Antibody mutations at the serine face of a carrier domain

A serine flanked by an aspartate and a leucine marks this site, in the motif where carrier domains typically attach their phosphopantetheine arm. The target is a carrier domain-containing protein from Actinomycetes, possibly just one domain of it, and the binder is an antibody Fv. Nothing here is measured: structures and binding effects alike are computational predictions.

Target sequence: MITVVSDEVVRTTTLDIIVDELELDIEPADVDVDADLIDVYGADSLGLIQVLARVNKQLSIRVPREQVVDLRTVTLLVQRIIEIRDGKGADQ

Starting antibody: VH: QVQLQQSGPELVRPGVSVKISCKGSGYNFTEGQMHWVKQSHAKSLEWIGVFYTLKGTANYNQKFKGRATMTVDKSSSTAYMELARLTSEDSAIYYCARFYVDPKKNQYNYYWGQGTSVTVSS VL: DIVLTQSPASLAVSLGQRATISCRASESNEYAFLAIPNWFQQKPGQPPKLLISAPTRLASGVPARFIGSGSGTDFSLNIHPVEEDDTAMYFCQQSLNRLYTFGGGTKLEIK

A model of the two together, with the target as the first chain:
């Protein structure tokens, strides 16, 4: 039986990808998960699209790239990934 | 108070290297990224690269890759940029600039050194 | 590579009037509208300092008479009213895909 990726694994994996891909150069534990990654951390939006690509590669969860304009915090990204894992809002 | 103090002016001959230092004070040196920027006589600014102080890795503008080397000495809170095989085109002012996210303001900023003048004499 | 084209290259503005500086990002990829330009000010004999981030947010300590605007590939910095202390070079700057690019600069003088 293949187990569904847990919420904790989604959170930690996504956060690690964000810190690495966006080159935030801080410990994952020090990230303000509710801060805007562009306005506060200076991330570029192409970097956020690349985060989504790595999440898909590692977790097999595809977030449509056009949603990136609304998913500008760690918390929002993780919430959206969990929703898609659970089959919620994926048809929208 | 954040301060970046750069090493003094350099007068060098073509074909040699120069190594510029940038000493940080008033902050945790591992917090933030250290950028290097060239300003030519025409006042134009060119990004050389960024050093990620916590990770200890660098990303270079392709134009400078292979000639510029950025390093950091954490124990002295000093960043270095070495530029090799200098020509007269390299005569410029070189800046270090710290990128920092202020957690109190939820906003990033750049804090610049005073600049280091490099003159490559024929 | 993204090219940032600033205009004008220089301008002279009367004290108390409006200065407008434009910055256009090249159309080399469809994500240019997501590029977030910064604006830097460099007064004579000084290093640059950040004025505007993410193209409209004032950096700490910057007065509200500096106004960043624009979207897509077209951005501007407005200074109103212009004061004596605004004599400087102004640069737009953006990062995309970890490449950091500056505009060519605009010299502002008070006439």
């Amino acid at each position: 039986m293949i187990t569904v990726v847990s919420d904790e694994v989604v959170r930690t994996t996504t956060l690690d990808i964000i810190v690495d891909e966006l080159e935030l150069d801080i410990e994952p534990a020090d990230v303000d998960v509710d801060a805007d990654l562009i306005d506060v951390y200076g991330a570029d939006s192409l970097g956020l699209i690349q985060v989504l690509a790595r999440v898909n590669k590692q977790l097999s969860i595809r977030v449509p790239r056009e949603q990136v304009v609304d998913l500008r915090t760690v918390t929002l990204l993780v919430q959206r990934i969990i929703e898609i894992r659970d089959g919620k809002g994926a048809d929208q | 108070q954040v301060q970046l103090q750069q090493s003094g002016p350099e007068l060098v001959r073509p074909g040699v290297s120069v190594k510029i230092s940038c000493k940080g004070s008033g902050y945790n040196f591992t917090e933030g990224q250290m950028h290097w920027v060239k300003q030519s006589h025409a006042k134009s600014l060119e990004w050389i690269g960024v050093f990620y102080t916590l990770k200890g890795t660098a990303n270079y503008n392709q134009k400078f890759k292979g000639r510029a080397t950025m390093t950091v000495d954490k124990s002295s809170s000093t960043a270095y940029m070495e530029l090799a095989r200098l020509t007269s085109e390299d005569s410029a002012i070189y800046y270090c600039a710290r990128f920092y996210v202020d957690p109190k303001k939820n906003q990033y900023n750049y804090y610049w050194g005073q600049g280091t003048s490099v003159t490559v004499s024929s | 590579d993204i090219v940032l084209t600033q205009s004008p290259a220089s301008l002279a503005v009367s004290l108390g009037q409006r200065a407008t500086i434009s910055c256009r990002a090249s159309e080399s990829n469809e994500y240019a509208f997501l590029a977030i330009p910064n604006w830097f000010q460099q007064k004579p004999g000084q290093p640059p300092k950040l004025l505007i981030s993410a193209p409209t947010r004032l950096a700490s300590g910057v007065p509200a008479r500096f106004i960043g605007s624009g979207s897509g590939t077209d951005f501007s910095l407005n200074i109103h009213p212009v004061e004596e202390d605004d004599t400087a070079m102004y640069f737009c700057q953006q990062s995309l895909n970890r490449l950091y690019t500056f505009g060519g600069g605009t010299k502002l003088e008070i006439k």

HC and LC denote the heavy and light chains, each numbered sequentially. Every design mutates the incumbent, the best design so far, and is compared with it.

Design 1. LC L34->Y, in CDR-L1, ranks far lower than the starting antibody. The leucine rests against target S45, whereas the tyrosine variant has no reliable docking. A larger, rigid ring probably does not fit beside this helix.

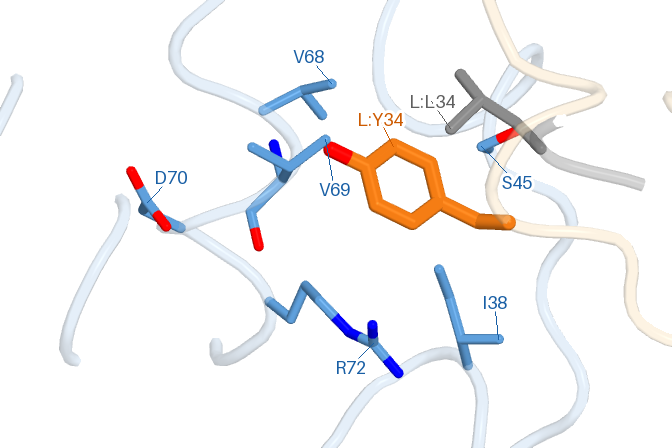
LC L34->Y overlaid on the earlier pose near target I38, S45 and V69, with the old side chain gray, the new one orange and target residues blue. In every panel, a dashed line is a polar contact in that particular model; the discussion ignores those that don't recur across predictions.

Design 2. With HC V101->I in CDR-H3, the modelled interface deteriorates sharply. The valine lies against target V40 and Y41, and its replacement leaves the binding geometry uncertain. Isoleucine adds only a methylene group, suggesting that this hydrophobic contact has little spare room.

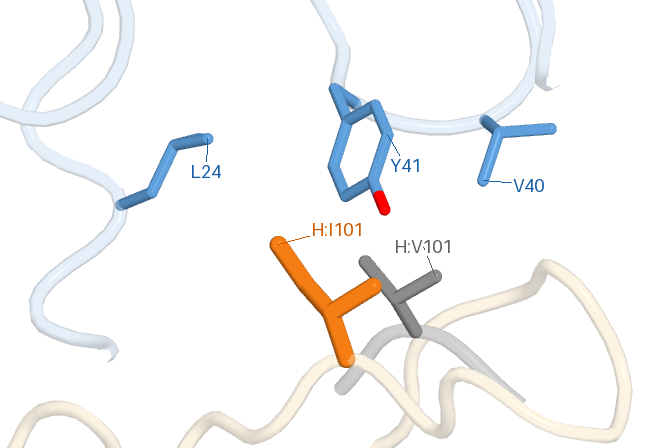
HC V101->I beside target L24, V40 and Y41.

Design 3. LC Y31->L in CDR-L1, with LC L96->M and N97->H in CDR-L3, is expected to hurt badly. In the incumbent, LC Y31 covers target L46, I49 and R65, and LC L96 grazes target D44 and L46. LC N97 makes a backbone hydrogen bond with target D44 and leans on L46. No dependable complex emerges, and blame cannot be divided.

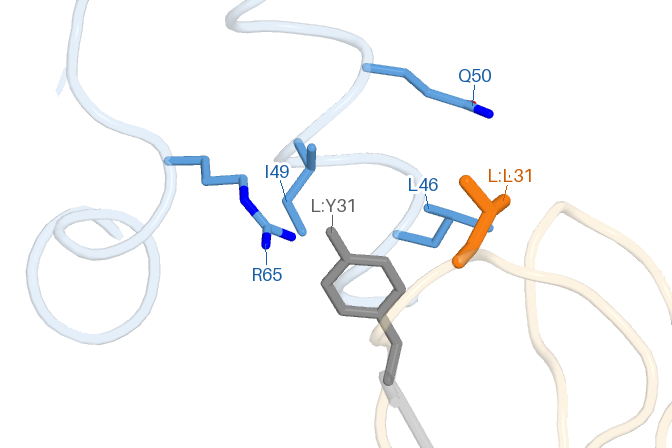
LC Y31->L superimposed on the earlier pose near target L46, I49 and R65.

Design 4. HC V101->Y and Q107->M in CDR-H3, plus LC R98->S in CDR-L3, rank much lower. HC Q107 only brushes the target, but LC R98 hydrogen-bonds to the backbone of target E21 and lies along E23. The variant's placement is unresolved. Either crowding target V40 and Y41 or removing a positive charge from an acidic patch could be responsible.

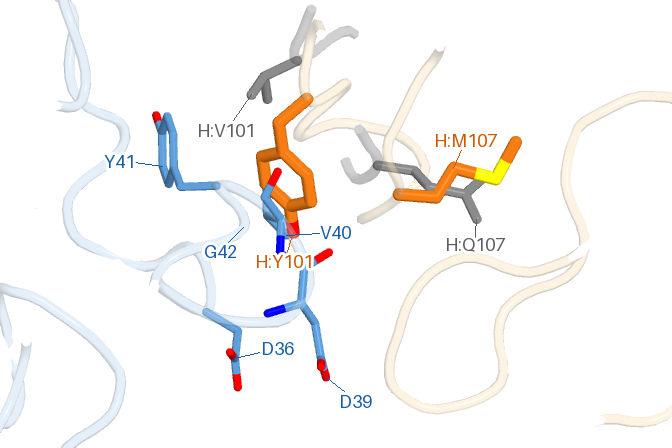
HC V101->Y and Q107->M overlaid on the earlier pose near target D39, V40 and Y41.

Design 5. The modelled interface deteriorates greatly with HC G32->A in CDR-H1, LC A35->V in CDR-L1 and LC N97->L. The glycine and alanine sit at the fringes of target D25 and S45, respectively, so added bulk may crowd them. Leucine also replaces a polar amide beside target D44. Without a credible docking, these explanations remain inseparable.

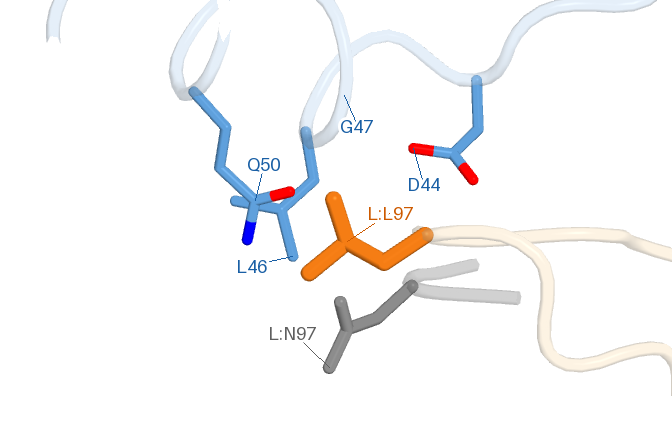
LC N97->L placed on the earlier pose near target D44, L46 and Q50.

Design 6. LC Y31->F ranks higher and becomes the incumbent. Without its hydroxyl, the ring keeps contact with target R65 but leaves L46 and I49. Elsewhere, HC G32 gains a backbone-to-backbone hydrogen bond with target D25, and HC E31 meets target I26 while approaching the like-charged D30. The benefit may come from this repositioning, since the local contacts do not explain it.

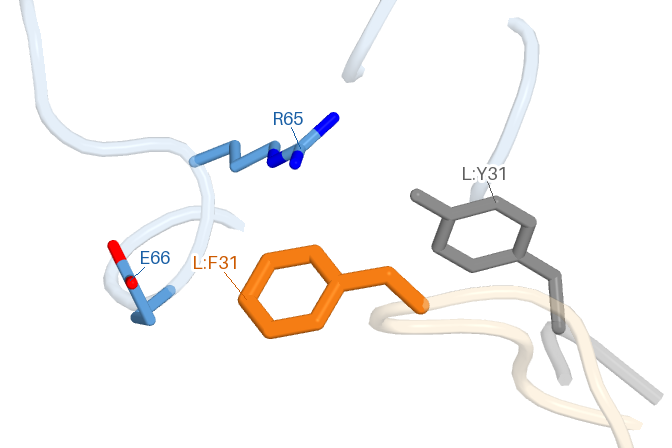
LC Y31->F near target R65 and E66, with the old binder laid onto the new pose.

Design 7. HC G32->N, with HC F99->L and Y108->A in CDR-H3, is expected to hurt severely. The incumbent's HC F99 meets target Y41, while HC Y108 spreads over target D39, V40 and G42. The variant has no trustworthy orientation. Losing both rings plausibly strips away packing, and asparagine may disturb the glycine's backbone bonding to target D25.

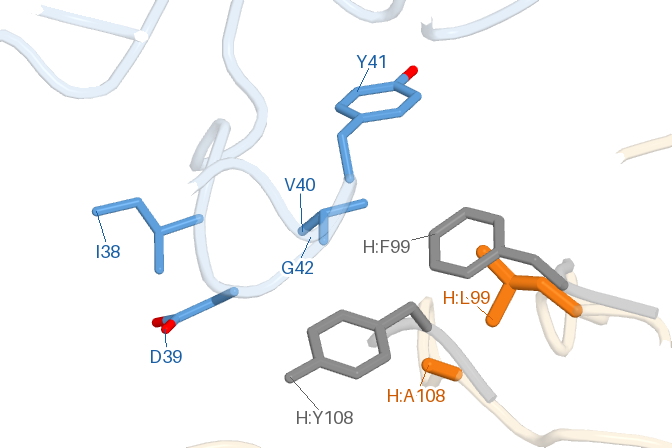
HC Y108->A and F99->L overlaid on the earlier pose near target D39, V40, Y41 and G42.

Design 8. Combining HC K55->S in CDR-H2, HC F99->M and LC L96->G yields a far lower rank. Serine cannot reproduce the lysine's salt bridge with target D20, methionine offers target Y41 no ring, and glycine has no side chain to lay against target L46. Any of these might explain why the complex cannot be modelled reliably.

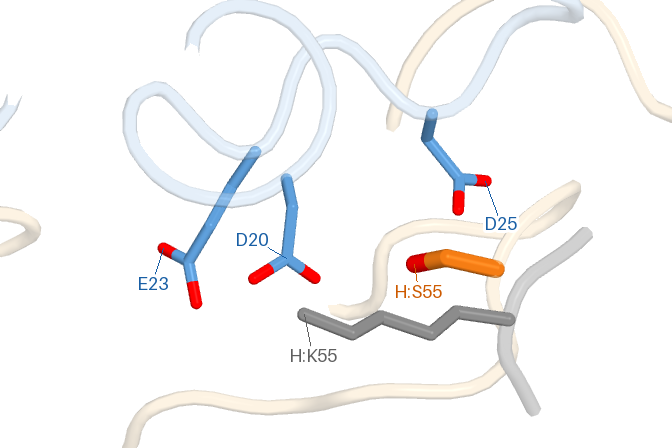
HC K55->S superimposed on the earlier pose near target D20, E23 and D25.

Design 9. HC G32->Y, HC K55->N and the CDR-H3 mutation HC N106->I make the modelled interface deteriorate drastically. The first two alter residues that hydrogen-bond through backbone to target D25, and the third replaces an amide resting on target V40. Docking becomes uncertain; a bulky ring in place of glycine is one suspect.

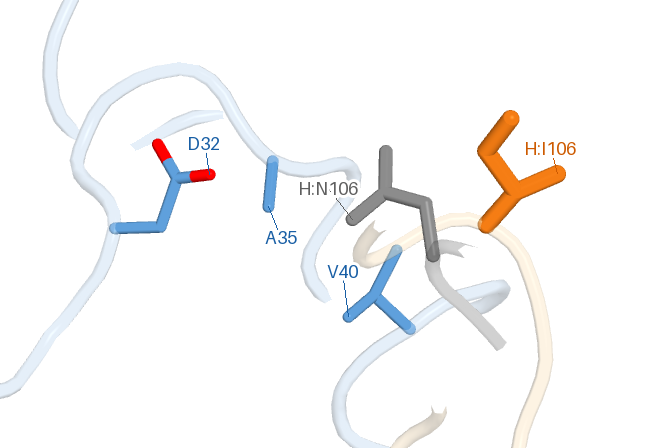
HC N106->I placed on the earlier pose near target D32, A35 and V40.

Design 10. HC L54->I in CDR-H2, HC F99->Q and LC I36->L in CDR-L1 rank far below the incumbent. HC I54 keeps target D25 and I26 but loses E27. HC Q99 trades packing on target Y41 for a hydrogen bond to its backbone, and LC L36 leaves target I38 and merely skims S45. The new bond apparently cannot offset the lost packing.

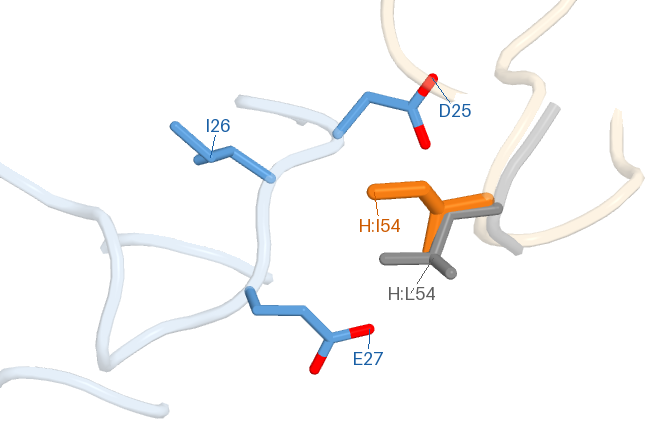
HC L54->I beside target D25, I26 and E27.

Design 11. With HC N106->K, LC F31->L and LC L96->E, the modelled interface improves, and all three are carried forward. HC K106 exchanges contact with target V40 for a salt bridge to D32, and LC L31 shifts from target R65 to I49. LC E96 gives up packing on target L46 to hydrogen-bond with S45 and the backbone of S45 and L46. Exposed amides at the start of a helix suit a carboxylate, which may outweigh repulsion from target D44. LC L34 also reaches target I38, while the extra HC contacts from design 6 disappear. No mutation earns sole credit, though leucine at LC 31, also present in design 3, is evidently tolerable here.

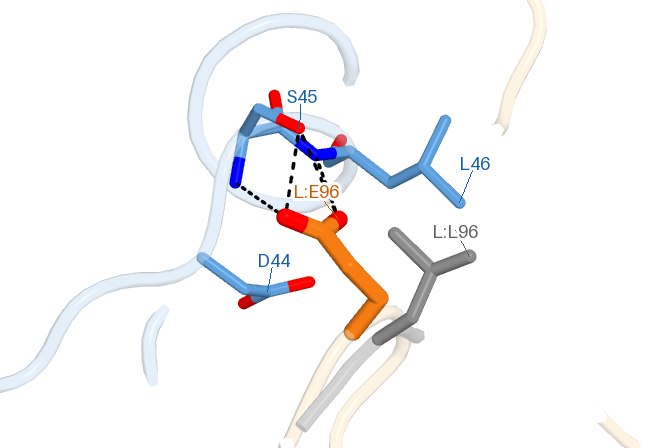
LC L96->E beside target D44, S45 and L46.

Design 12. HC K55->P, HC V101->I and the CDR-L2 mutation LC R57->H are expected to hurt greatly. Proline lacks a backbone NH, which may disrupt bonding to target D25, whereas LC R57 only grazes target D39. No convincing complex results, and the isoleucine could suffice to explain that, given design 2.

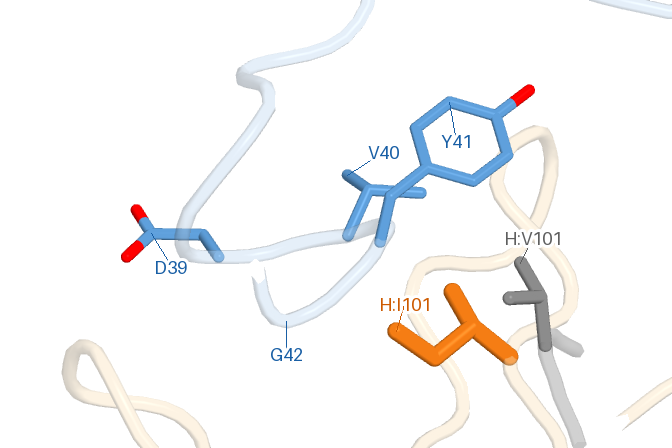
HC V101->I overlaid on the earlier pose near target V40 and Y41.

Design 13. HC L54->G, LC F33->L in CDR-L1 and LC E96->F rank much lower. Glycine removes the side chain spanning target D25, I26 and E27, and leucine replaces a ring lying on target S45, V68 and V69. Phenylalanine cannot accept the glutamate's hydrogen bonds. Together these losses probably account for the undefined binding geometry.

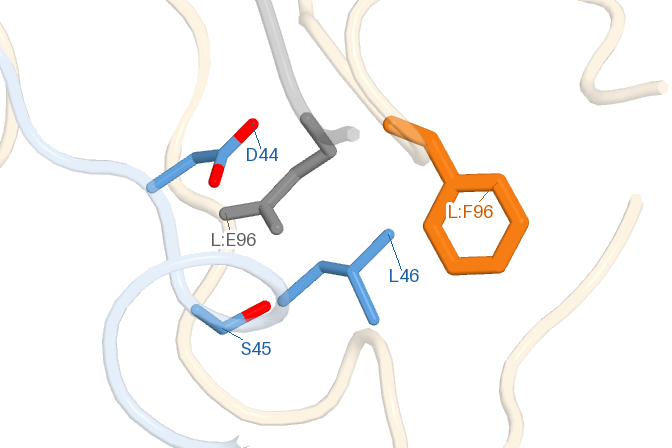
LC E96->F beside target D44, S45 and L46.

Design 14. LC L31->I, LC I36->L and the CDR-L2 mutation LC P55->R are expected to help, giving a new incumbent. LC I31 touches target R65 as well as I49. LC 36 makes no lasting contact before or after, and LC R55 loses the proline's contact with target D39. Instead, LC R57 forms a salt bridge with target D39, and HC Y108 bonds to its backbone. LC L34 takes over target V69 from LC F33, while LC E30 loses its salt bridge to target R65. The gain may therefore be partly indirect.

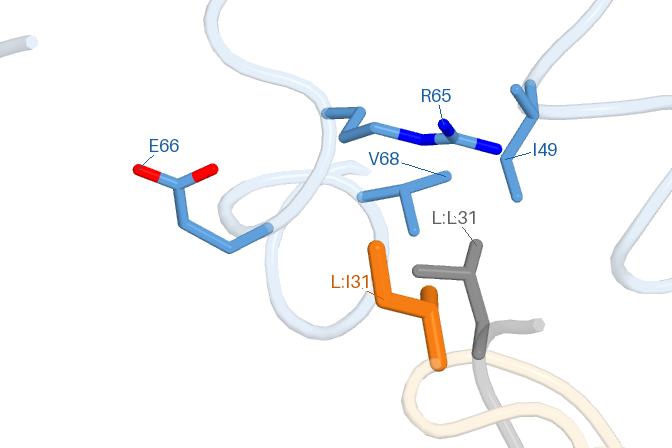
LC L31->I beside target I49, R65 and V68.

Design 15. HC Y108->N, with LC S95->N and R98->K in CDR-L3, ranks about level, so the incumbent stays. HC N108 swaps ring packing for hydrogen bonds to the backbone of target D39 and V40. LC N95 bonds to target G42's backbone, where serine only brushed D44. LC K98 keeps the arginine's bond to target E21 and salt bridge to D44, loses the bridge to E23, and touches L22. LC L34 leaves target V69. Gains and losses seem to cancel.

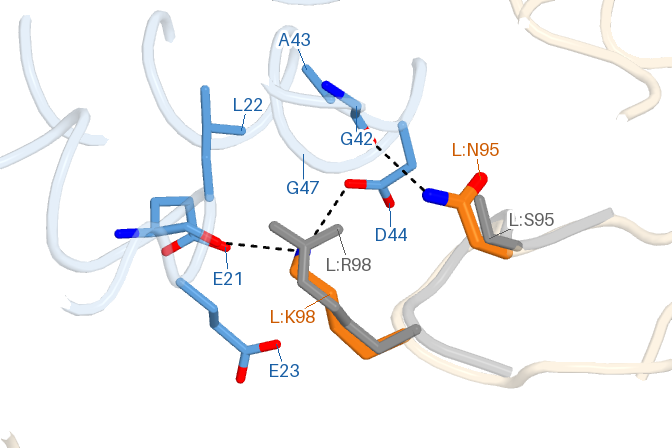
LC R98->K and S95->N near target E21, E23, G42 and D44.

Design 16. Under HC F99->M, HC V101->Q and LC R98->N, the modelled interface deteriorates steeply, leaving no reliable docking. The HC mutations alter hydrophobic packing around target V40 and Y41, while neutral asparagine cannot form salt bridges with target E23 and D44. Either change could be decisive.

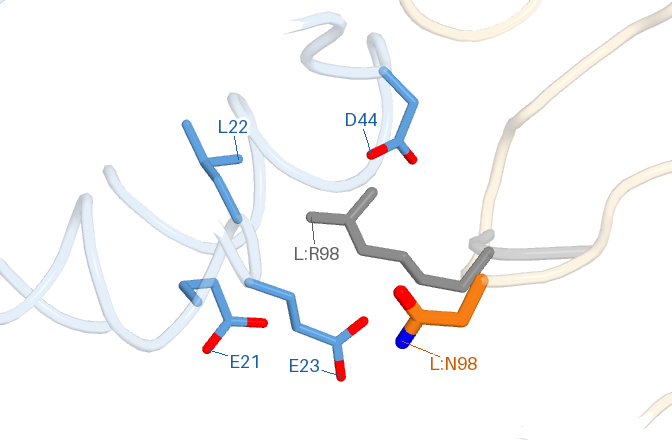
LC R98->N superimposed on the earlier pose near target E21, E23 and D44.

Design 14 is the best overall. It ranks far higher than the start, and its interface is predicted with confidence.

Final antibody: VH: QVQLQQSGPELVRPGVSVKISCKGSGYNFTEGQMHWVKQSHAKSLEWIGVFYTLKGTANYNQKFKGRATMTVDKSSSTAYMELARLTSEDSAIYYCARFYVDPKKKQYNYYWGQGTSVTVSS VL: DIVLTQSPASLAVSLGQRATISCRASESNEIAFLALPNWFQQKPGQPPKLLISARTRLASGVPARFIGSGSGTDFSLNIHPVEEDDTAMYFCQQSENRLYTFGGGTKLEIK

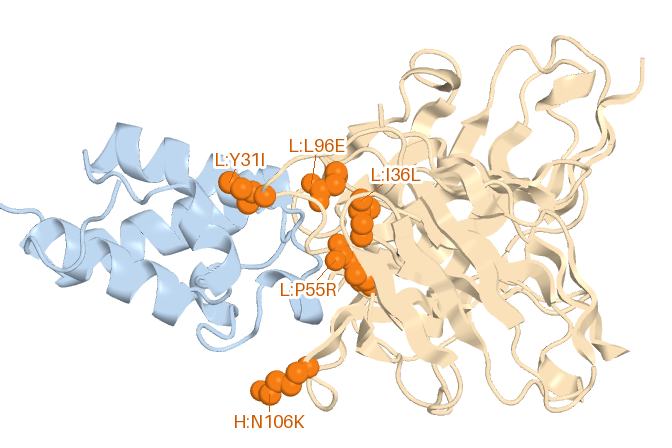
The final complex, with the target pale blue, the binder pale orange and side chains that differ from the start as orange spheres.

The predictions favor close hydrophobic packing flanked by polar anchors. Target V40 and Y41 suit HC V101 and F99, target I38 and V69 suit LC L34, and target I49 and R65 suit a nonpolar side chain such as LC I31. HC Y108 covers target D39, V40 and G42, though a hydrogen-bonding asparagine is tolerated alongside other mutations.

Among polar contacts, the predictions favor an acceptor such as LC E96 at target S45 and L46, positive charge at LC 98 facing target E23 and D44, and HC K106 and LC R57 opposite target D32 and D39. HC 53 to 55 hold target D25 through backbone bonds, as LC N97 does target D44.

The clearest things to avoid are isoleucine at HC 101 and tyrosine at LC 34, each expected to hurt badly on its own. Replacing HC G32, L54, K55, F99 or LC N97, or neutralizing LC R98, also looks risky, although that evidence comes only from combined mutations.